Scientist: How does a binder grip a helical surface where a few hydrophobic side chains lie among many charged and polar ones? It has to cover the greasy parts without stranding polar groups away from water. That is the problem at this site on the bacterial small ribosomal subunit protein uS3.

The target sequence is: MGQKTHPIGFRLGITKDWKSKWFDEKNYRKLIAEDHTIRRYLNQRLSDAMLADIIIRRLSNRVIISIYTGQPGKVIGKGGEEIKKLREEIKSLIDKDVTINIEEVRMPELNALLVAQNITRQICQRISHRRAMKRALISAMKIGAKGIKIICSGRLGGAEIARTESQHEGKVPLQTLTADIDYACATAFTVYGTVGVKVWIYKGSTK

The starting minibinder, 67 residues long, is: GFSGYSDEEIIEVLEDLMKEFLQNKKDRKVIREIAEKYEQISKQAKNEDLRLFAEYHYELLMEKLAQ

Structure prediction before any mutation:
């Protein structure tokens, strides 16, 4: 079965701080490759653990990895066995000391990536895209989202011609560059081809 | 060669090489074979970022083999 959980296009998703420009160009390229190594490994290894985000920080020759997950117990494992194995494997891959912090995602219904992944999972289980989208809208608004928008694109329902359907609830101020909108996309690999899922969640101001 | 591979195919190969390394961390013959594949990808992949990724691992594995 397909192991392709990533869309086409290798994205350089480096978390850039304002001090990173004092690296020379060669060292910077190595850190990019290292970040991608860590992210690829973790996404493959933790594919069933509701992985929401990976934050990588560097201090001297130590790499500090914060893993945000909806299921921290799966990442830690019984007696910490899984997290020890993760640390050892990452250390082997990048040849640096690694510290792993596990952070729980308390409201996965407000996390765009987790919502998108849940919709792709339902589509692969032959649940209609419209029903999966509606469930996600209802759940997010119930938990406190100010708005949510979902777009599904592809051979929806196995149709011969690809099309795009969208649903939204509440306010999603996409025209406002300063709005704090959580955005993510995920891909469902079906027997008819791919279905792309895009999710925008506006949680509003917490003040 | 890897010159005809799509970006998606290269990504799959790179991930498989990482898994193979983790399973064979102490087998120098296997590590050398993995490093050779990373070297080929670093020269043949169409996508510059994938070449950089492969080059990074090639250099790390060659350092391990030199120890």
């Amino acid at each position: 079965m397909g192991q392709k959980t990533h869309p086409i296009g290798f994205r350089l998703g480096i978390t850039k701080d304002w001090k990173s420009k004092w690296f020379d160009e060669k060292n910077y390229r190595k850190l990019i490759a290292e970040d991608h190594t860590i992210r690829r490994y973790l996404n493959q290894r933790l594919s069933d653990a509701m992985l929401a985000d990976i934050i990588i920080r560097r201090l001297s020759n130590r790499v500090i990895i914060s893993i945000y997950t909806g299921q921290p117990g799966k990442v830690i494992g019984k007696g910490g066995e899984e997290i020890k194995k993760l640390r050892e494997e990452i250390k082997s891959l990048i040849d640096k000391d690694v510290t792993i912090n596990i952070e729980e995602v308390r409201m996965p219904e407000l996390n765009a990536l987790l919502v998108a992944q849940n919709i792709t999972r339902q589509i692969c289980q032959r649940i209609s895209h419209r029903r999966a989208m509606k469930r996600a809208l209802i759940s997010a608004m119930k938990i406190g989202a100010k708005g949510i928008k979902i777009i599904c694109s592809g051979r929806l329902g196995g149709a011969e011609i690809a099309r795009t359907e969208s649903q939204h609830e509440g306010k999603v101020p996409l025209q406002t560059l300063t709005a704090d909108i959580d955005y993510a996309c995920a891909t469902a690999f079906t027997v008819y081809g791919t279905v792309g899922v895009k999710v925008w969640i506006y949680k509003g101001s917490t003040k | 060669g890897f010159s005809g591979y799509s970006d998606e195919e290269i990504i799959e190969v790179l991930e498989d090489l990482m898994k193979e390394f983790l399973q064979n961390k102490k087998d120098r013959k296997v590590i050398r074979e993995i490093a050779e594949k990373y070297e080929q990808i670093s020269k043949q992949a169409k996508n510059e970022d994938l070449r950089l990724f492969a080059e990074y691992h090639y250099e790390l594995l060659m350092e391990k083999l030199a120890q």

Colleague: The binder meets the site mainly through its first and third helices. All the structures and effects on binding here come from prediction, so they are plausible estimates and not measurements.

Scientist: The first trial is Y56->L, in the binder's third helix. The tyrosine rests against target A33 and E34 and hydrogen-bonds to E34. What does leucine do?

Colleague: It is expected to hurt badly, so the tyrosine stays. The variant cannot be placed on the target with confidence. Leucine lacks both the ring and the hydroxyl, and either loss could matter.

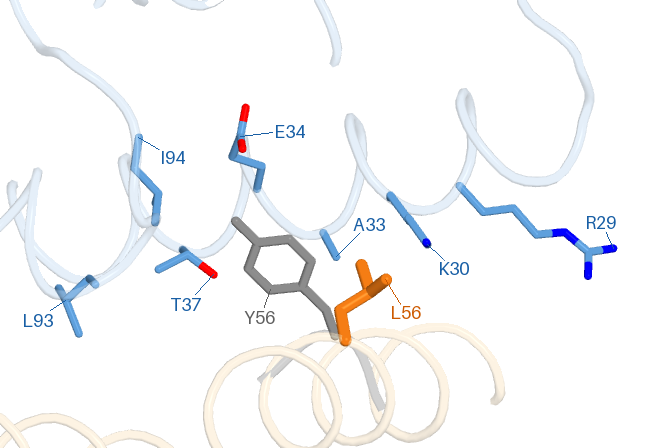
Y56->L overlaid on the earlier pose, with the old side chain gray, the new one orange and target residues, including A33 and E34, blue. Each close-up shows one of several predicted models, with close polar atoms joined by dashes; the description keeps to bonds found in a majority of the models.

Scientist: What about L50->N, in the same helix, where the leucine touches target F10?

Colleague: That is predicted to improve binding, and it is carried forward. The asparagine hydrogen-bonds to target R40. Binder F53 also gains contact with R40, and binder D49 with target H36, while binder E15 loses its salt bridge to R40 and its hydrogen bond and packing with target Q44. The amide may help settle the arginine against the third helix.

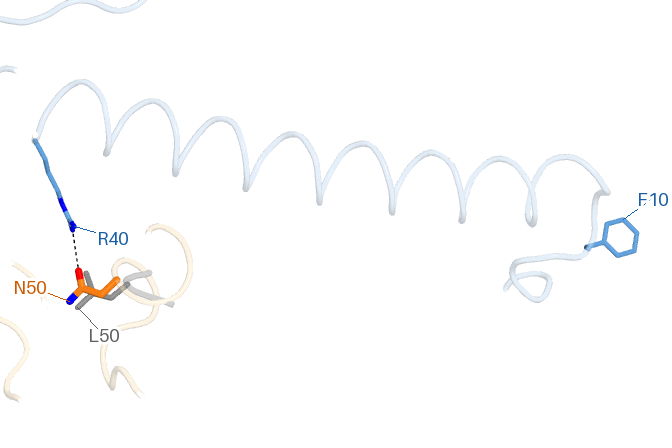
L50->N with target F10 and R40.

Scientist: With N50 in place, take L22->D in the first helix. This leucine nestles against target Y41, E89 and L93.

Colleague: Predicted affinity is far lower, and no reliable pose emerges. Aspartate probably gives up hydrophobic packing while bringing a negative charge close to target E89.

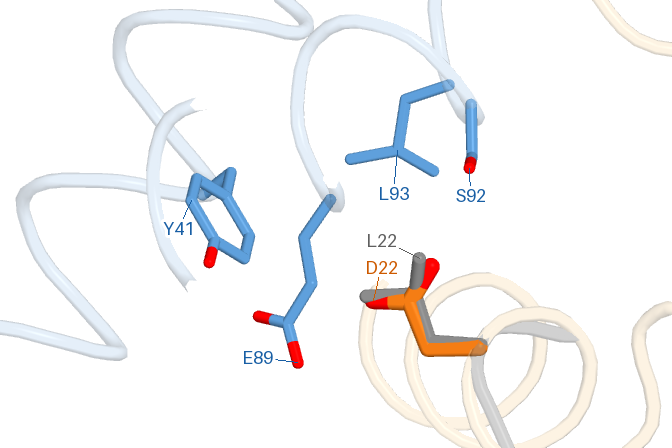
L22->D overlaid on the earlier pose, near target Y41, E89 and L93.

Scientist: How does Y56->M fare? In the best design so far, the tyrosine touches target K30 as well as A33 and E34, and keeps its hydrogen bond.

Colleague: Methionine is predicted to impair binding severely, leaving the binder's placement uncertain. A flexible chain presumably replaces neither the flat ring nor its bond to target E34.

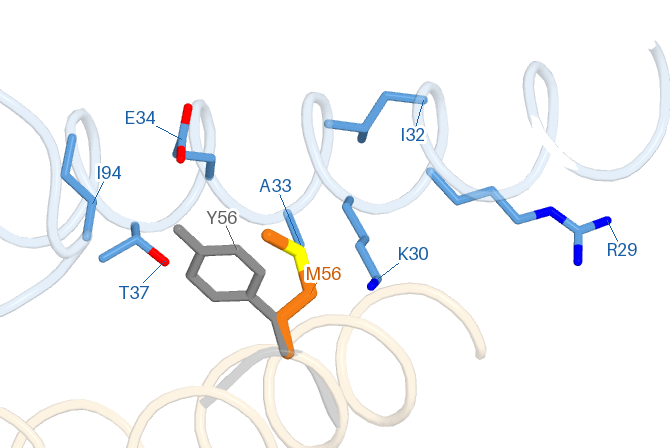
Y56->M overlaid on the earlier pose, near target K30, A33 and E34.

Scientist: Binder F53, in the third helix, lies across target H36, T37 and R40. What happens with F53->Q?

Colleague: It is expected to hurt. The glutamine hydrogen-bonds to target T37 and the backbone of A33, and touches A33 and H36. Elsewhere, binder E15 meets target R40, binder M18 meets target Y41, and binder K64 forms a salt bridge with target D95. But binder N50 loses its bond to R40. The added contacts apparently fail to repay the loss of that bond and the ring.

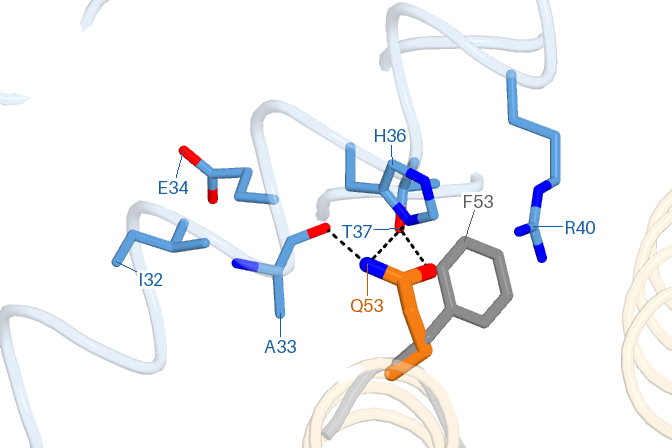
F53->Q with target A33, H36, T37 and R40.

Scientist: And L22->G, at the leucine facing target Y41, E89 and L93?

Colleague: Predicted affinity is much lower, with no dependable docking. Glycine adds no charge, which suggests that losing the leucine is costly in itself, although glycine may also loosen the helix.

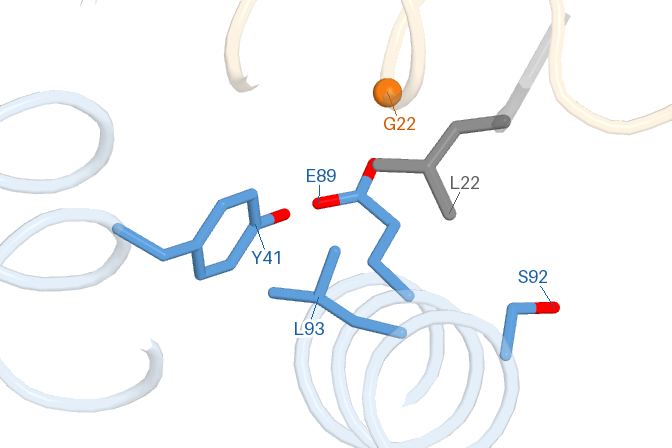
L22->G with target Y41, E89, S92 and L93.

Scientist: Y56->F keeps the ring that meets target K30, A33 and E34, without the hydroxyl. What is the prediction?

Colleague: Even this small change is expected to hurt greatly, and the complex becomes uncertain. Since only the hydroxyl differs, its hydrogen bond to target E34 is probably important.

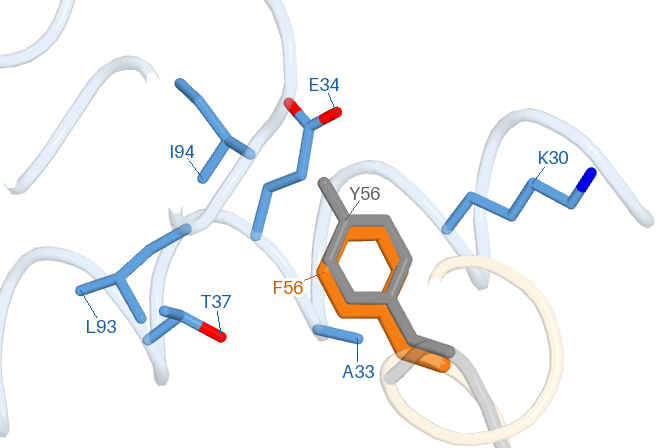
Y56->F with target K30, A33 and E34.

Scientist: In the first helix, binder M18 touches target R40 and L93. What comes of M18->Y?

Colleague: It is predicted to impair binding sharply, and there is no trustworthy pose to inspect. A rigid, bulky ring may not fit where methionine can bend between the helices.

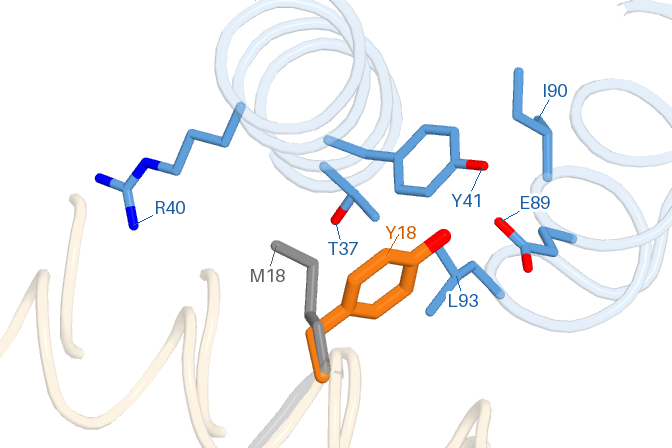
M18->Y overlaid on the earlier pose, near target R40, Y41 and L93.

Scientist: Consider H57->S, in the third helix. The histidine hydrogen-bonds to target T37 and leans on T37 and L93.

Colleague: Expected affinity is far lower, and the binder finds no settled position. Serine can form hydrogen bonds too, but it is probably too short to make this one or to fill the ring's space.

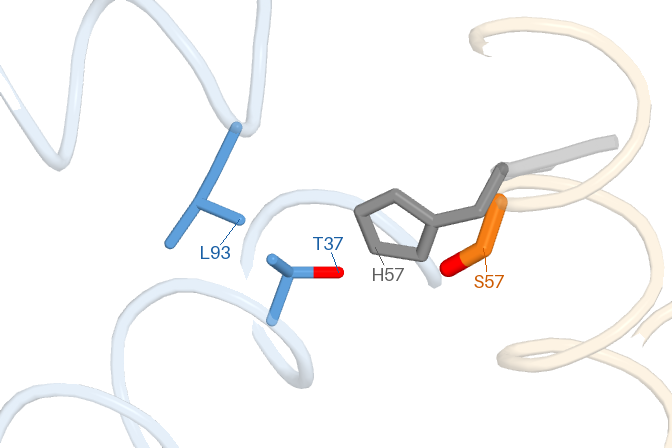
H57->S with target T37 and L93.

Scientist: What does L22->K do, in place of the leucine against target Y41, E89 and L93?

Colleague: It is expected to hurt a great deal, and no convincing arrangement is found. Lysine could in principle pair with target E89, but together with aspartate and glycine it suggests that this spot needs hydrophobic bulk.

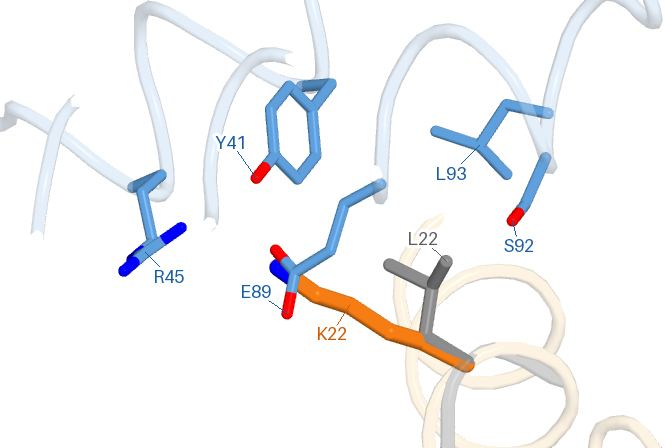
L22->K overlaid on the earlier pose, near target Y41, E89 and L93.

Scientist: How about M18->I, at the methionine contacting target R40 and L93?

Colleague: Predicted affinity is much lower. Isoleucine still touches target L93 and trades R40 for Y41, so the contacts do not explain so large a drop. Given the tyrosine result, methionine's slim, unbranched shape may be what counts.

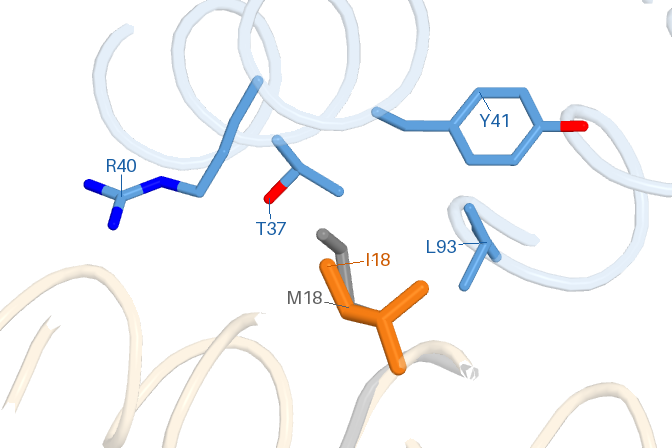
M18->I with target R40, Y41 and L93.

Scientist: Binder K25 sits in a loop and hydrogen-bonds to target S92. What follows from K25->L?

Colleague: The change is predicted to impair binding heavily, and the pose is left in doubt. Leucine's side chain cannot make that bond, which may secure this edge of the interface.

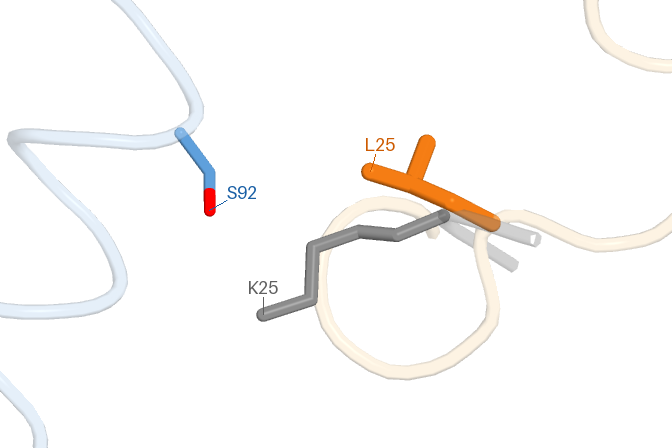
K25->L overlaid on the earlier pose, near target S92.

Scientist: What of Y56->R, replacing the tyrosine that lies against target K30 and A33 and bonds to E34?

Colleague: Arginine is expected to hurt severely, with no reliable placement. Its charge could complement target E34, but K30 may repel it. Like the other replacements here, it lacks the combination of ring and hydroxyl that seems to fit.

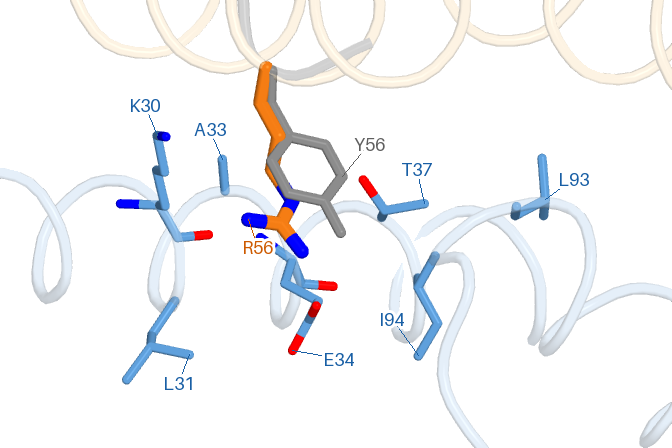
Y56->R overlaid on the earlier pose, near target K30, A33 and E34.

Scientist: Binder E59, in the third helix, forms a salt bridge with target K30. How does E59->Q compare?

Colleague: Predicted affinity is about the same, and the best design so far keeps E59. The glutamine makes no consistent contact with the target. The salt bridge probably adds little, as is common when water competes for both charges.

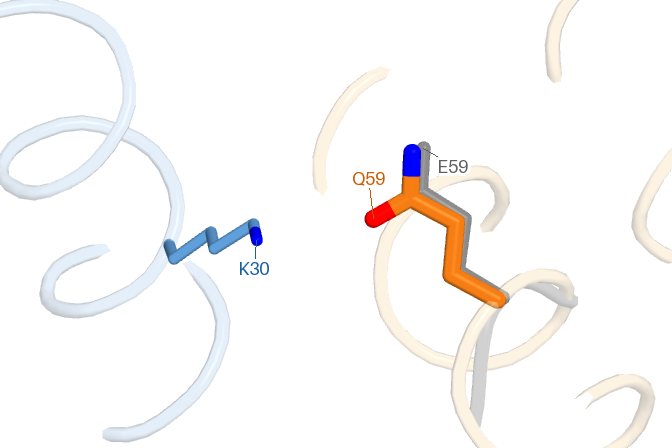
E59->Q with target K30.

Scientist: In the first helix, binder E15 now only grazes target R40 and Q44. What does E15->L give?

Colleague: Predicted affinity is higher, and the change joins N50 in the best design so far. Leucine packs against target R40 and Q44. Binder M18 gains contact with target Y41, while binder F21 loses contact with target L93. Arginine and glutamine have hydrocarbon stems beneath their polar tips, and leucine probably makes use of them.

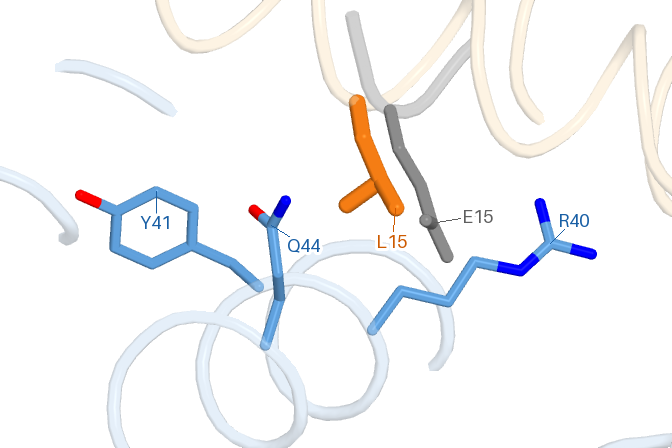
E15->L with target R40, Y41 and Q44.

Scientist: On that design, what is the effect of F53->K? The ring still covers target H36, T37 and R40.

Colleague: It is predicted to impair binding greatly, and no clear pose results. As with glutamine, the ring's packing is lost, and a positive charge near target R40 may add to the cost.

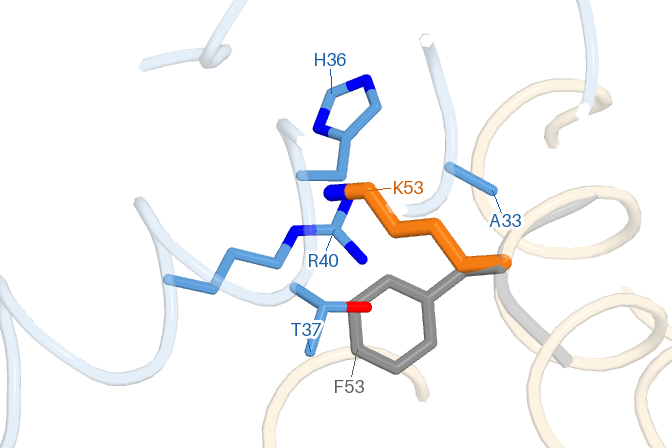
F53->K overlaid on the earlier pose, near target H36, T37 and R40.

Scientist: And I11->N, in the first helix, where the isoleucine now just brushes target R40?

Colleague: It is expected to make little difference, so I11 stays. Asparagine is likewise hardly in contact with R40, which suggests a peripheral position.

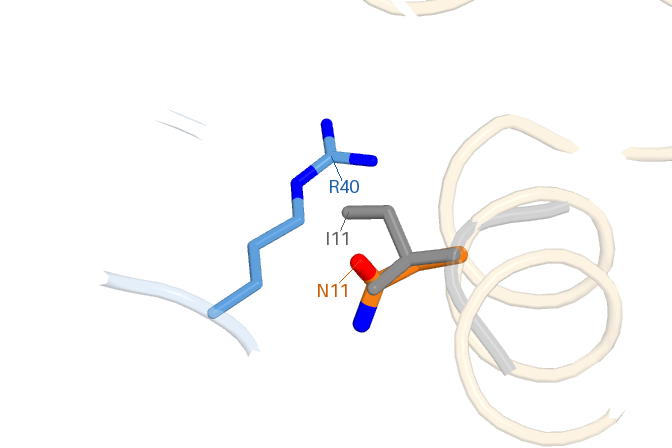
I11->N with target R40.

Scientist: Which design ranks highest overall?

Colleague: The one carrying E15->L/L50->N. Its predicted affinity is far higher than that of the starting design, and its interface is modelled with confidence.

Its sequence is: GFSGYSDEEIIEVLLDLMKEFLQNKKDRKVIREIAEKYEQISKQAKNEDNRLFAEYHYELLMEKLAQ

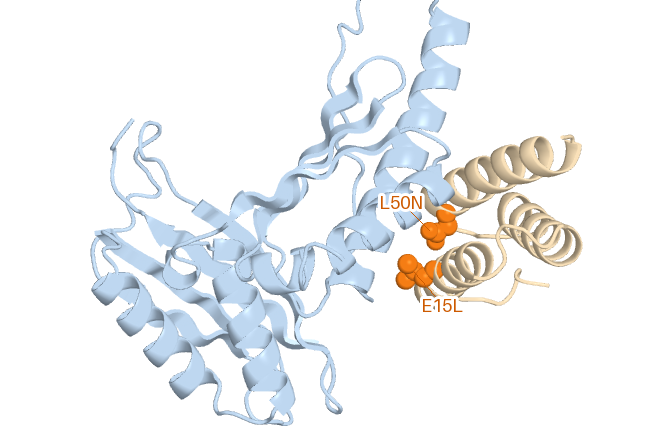
The whole final complex, with the target pale blue, the binder pale orange and the side chains of E15->L/L50->N as orange spheres.

Scientist: So what does this target want from a binder?

Colleague: On the binder's third helix, the predictions favor three rings: F53 across target H36, T37 and R40, Y56 with its hydroxyl at target E34, and H57 bonded to target T37. Beside them, they favor a small amide at position 50 to hydrogen-bond with target R40.

On the first helix, they favor hydrophobic side chains of suitable shape: leucine at 15 against target R40 and Q44, flexible methionine at 18, and leucine at 22, the latter two against target Y41 and L93. In the binder's loop, they favor keeping K25 to reach target S92.

Binder positions 11 and 59 look tolerant, though each has only one replacement to judge by. The predictions argue against charge or glycine at 22, a ring or an early branch at 18, leucine at 25, swapping the third helix's rings for open chains, and removing the hydroxyl at 56.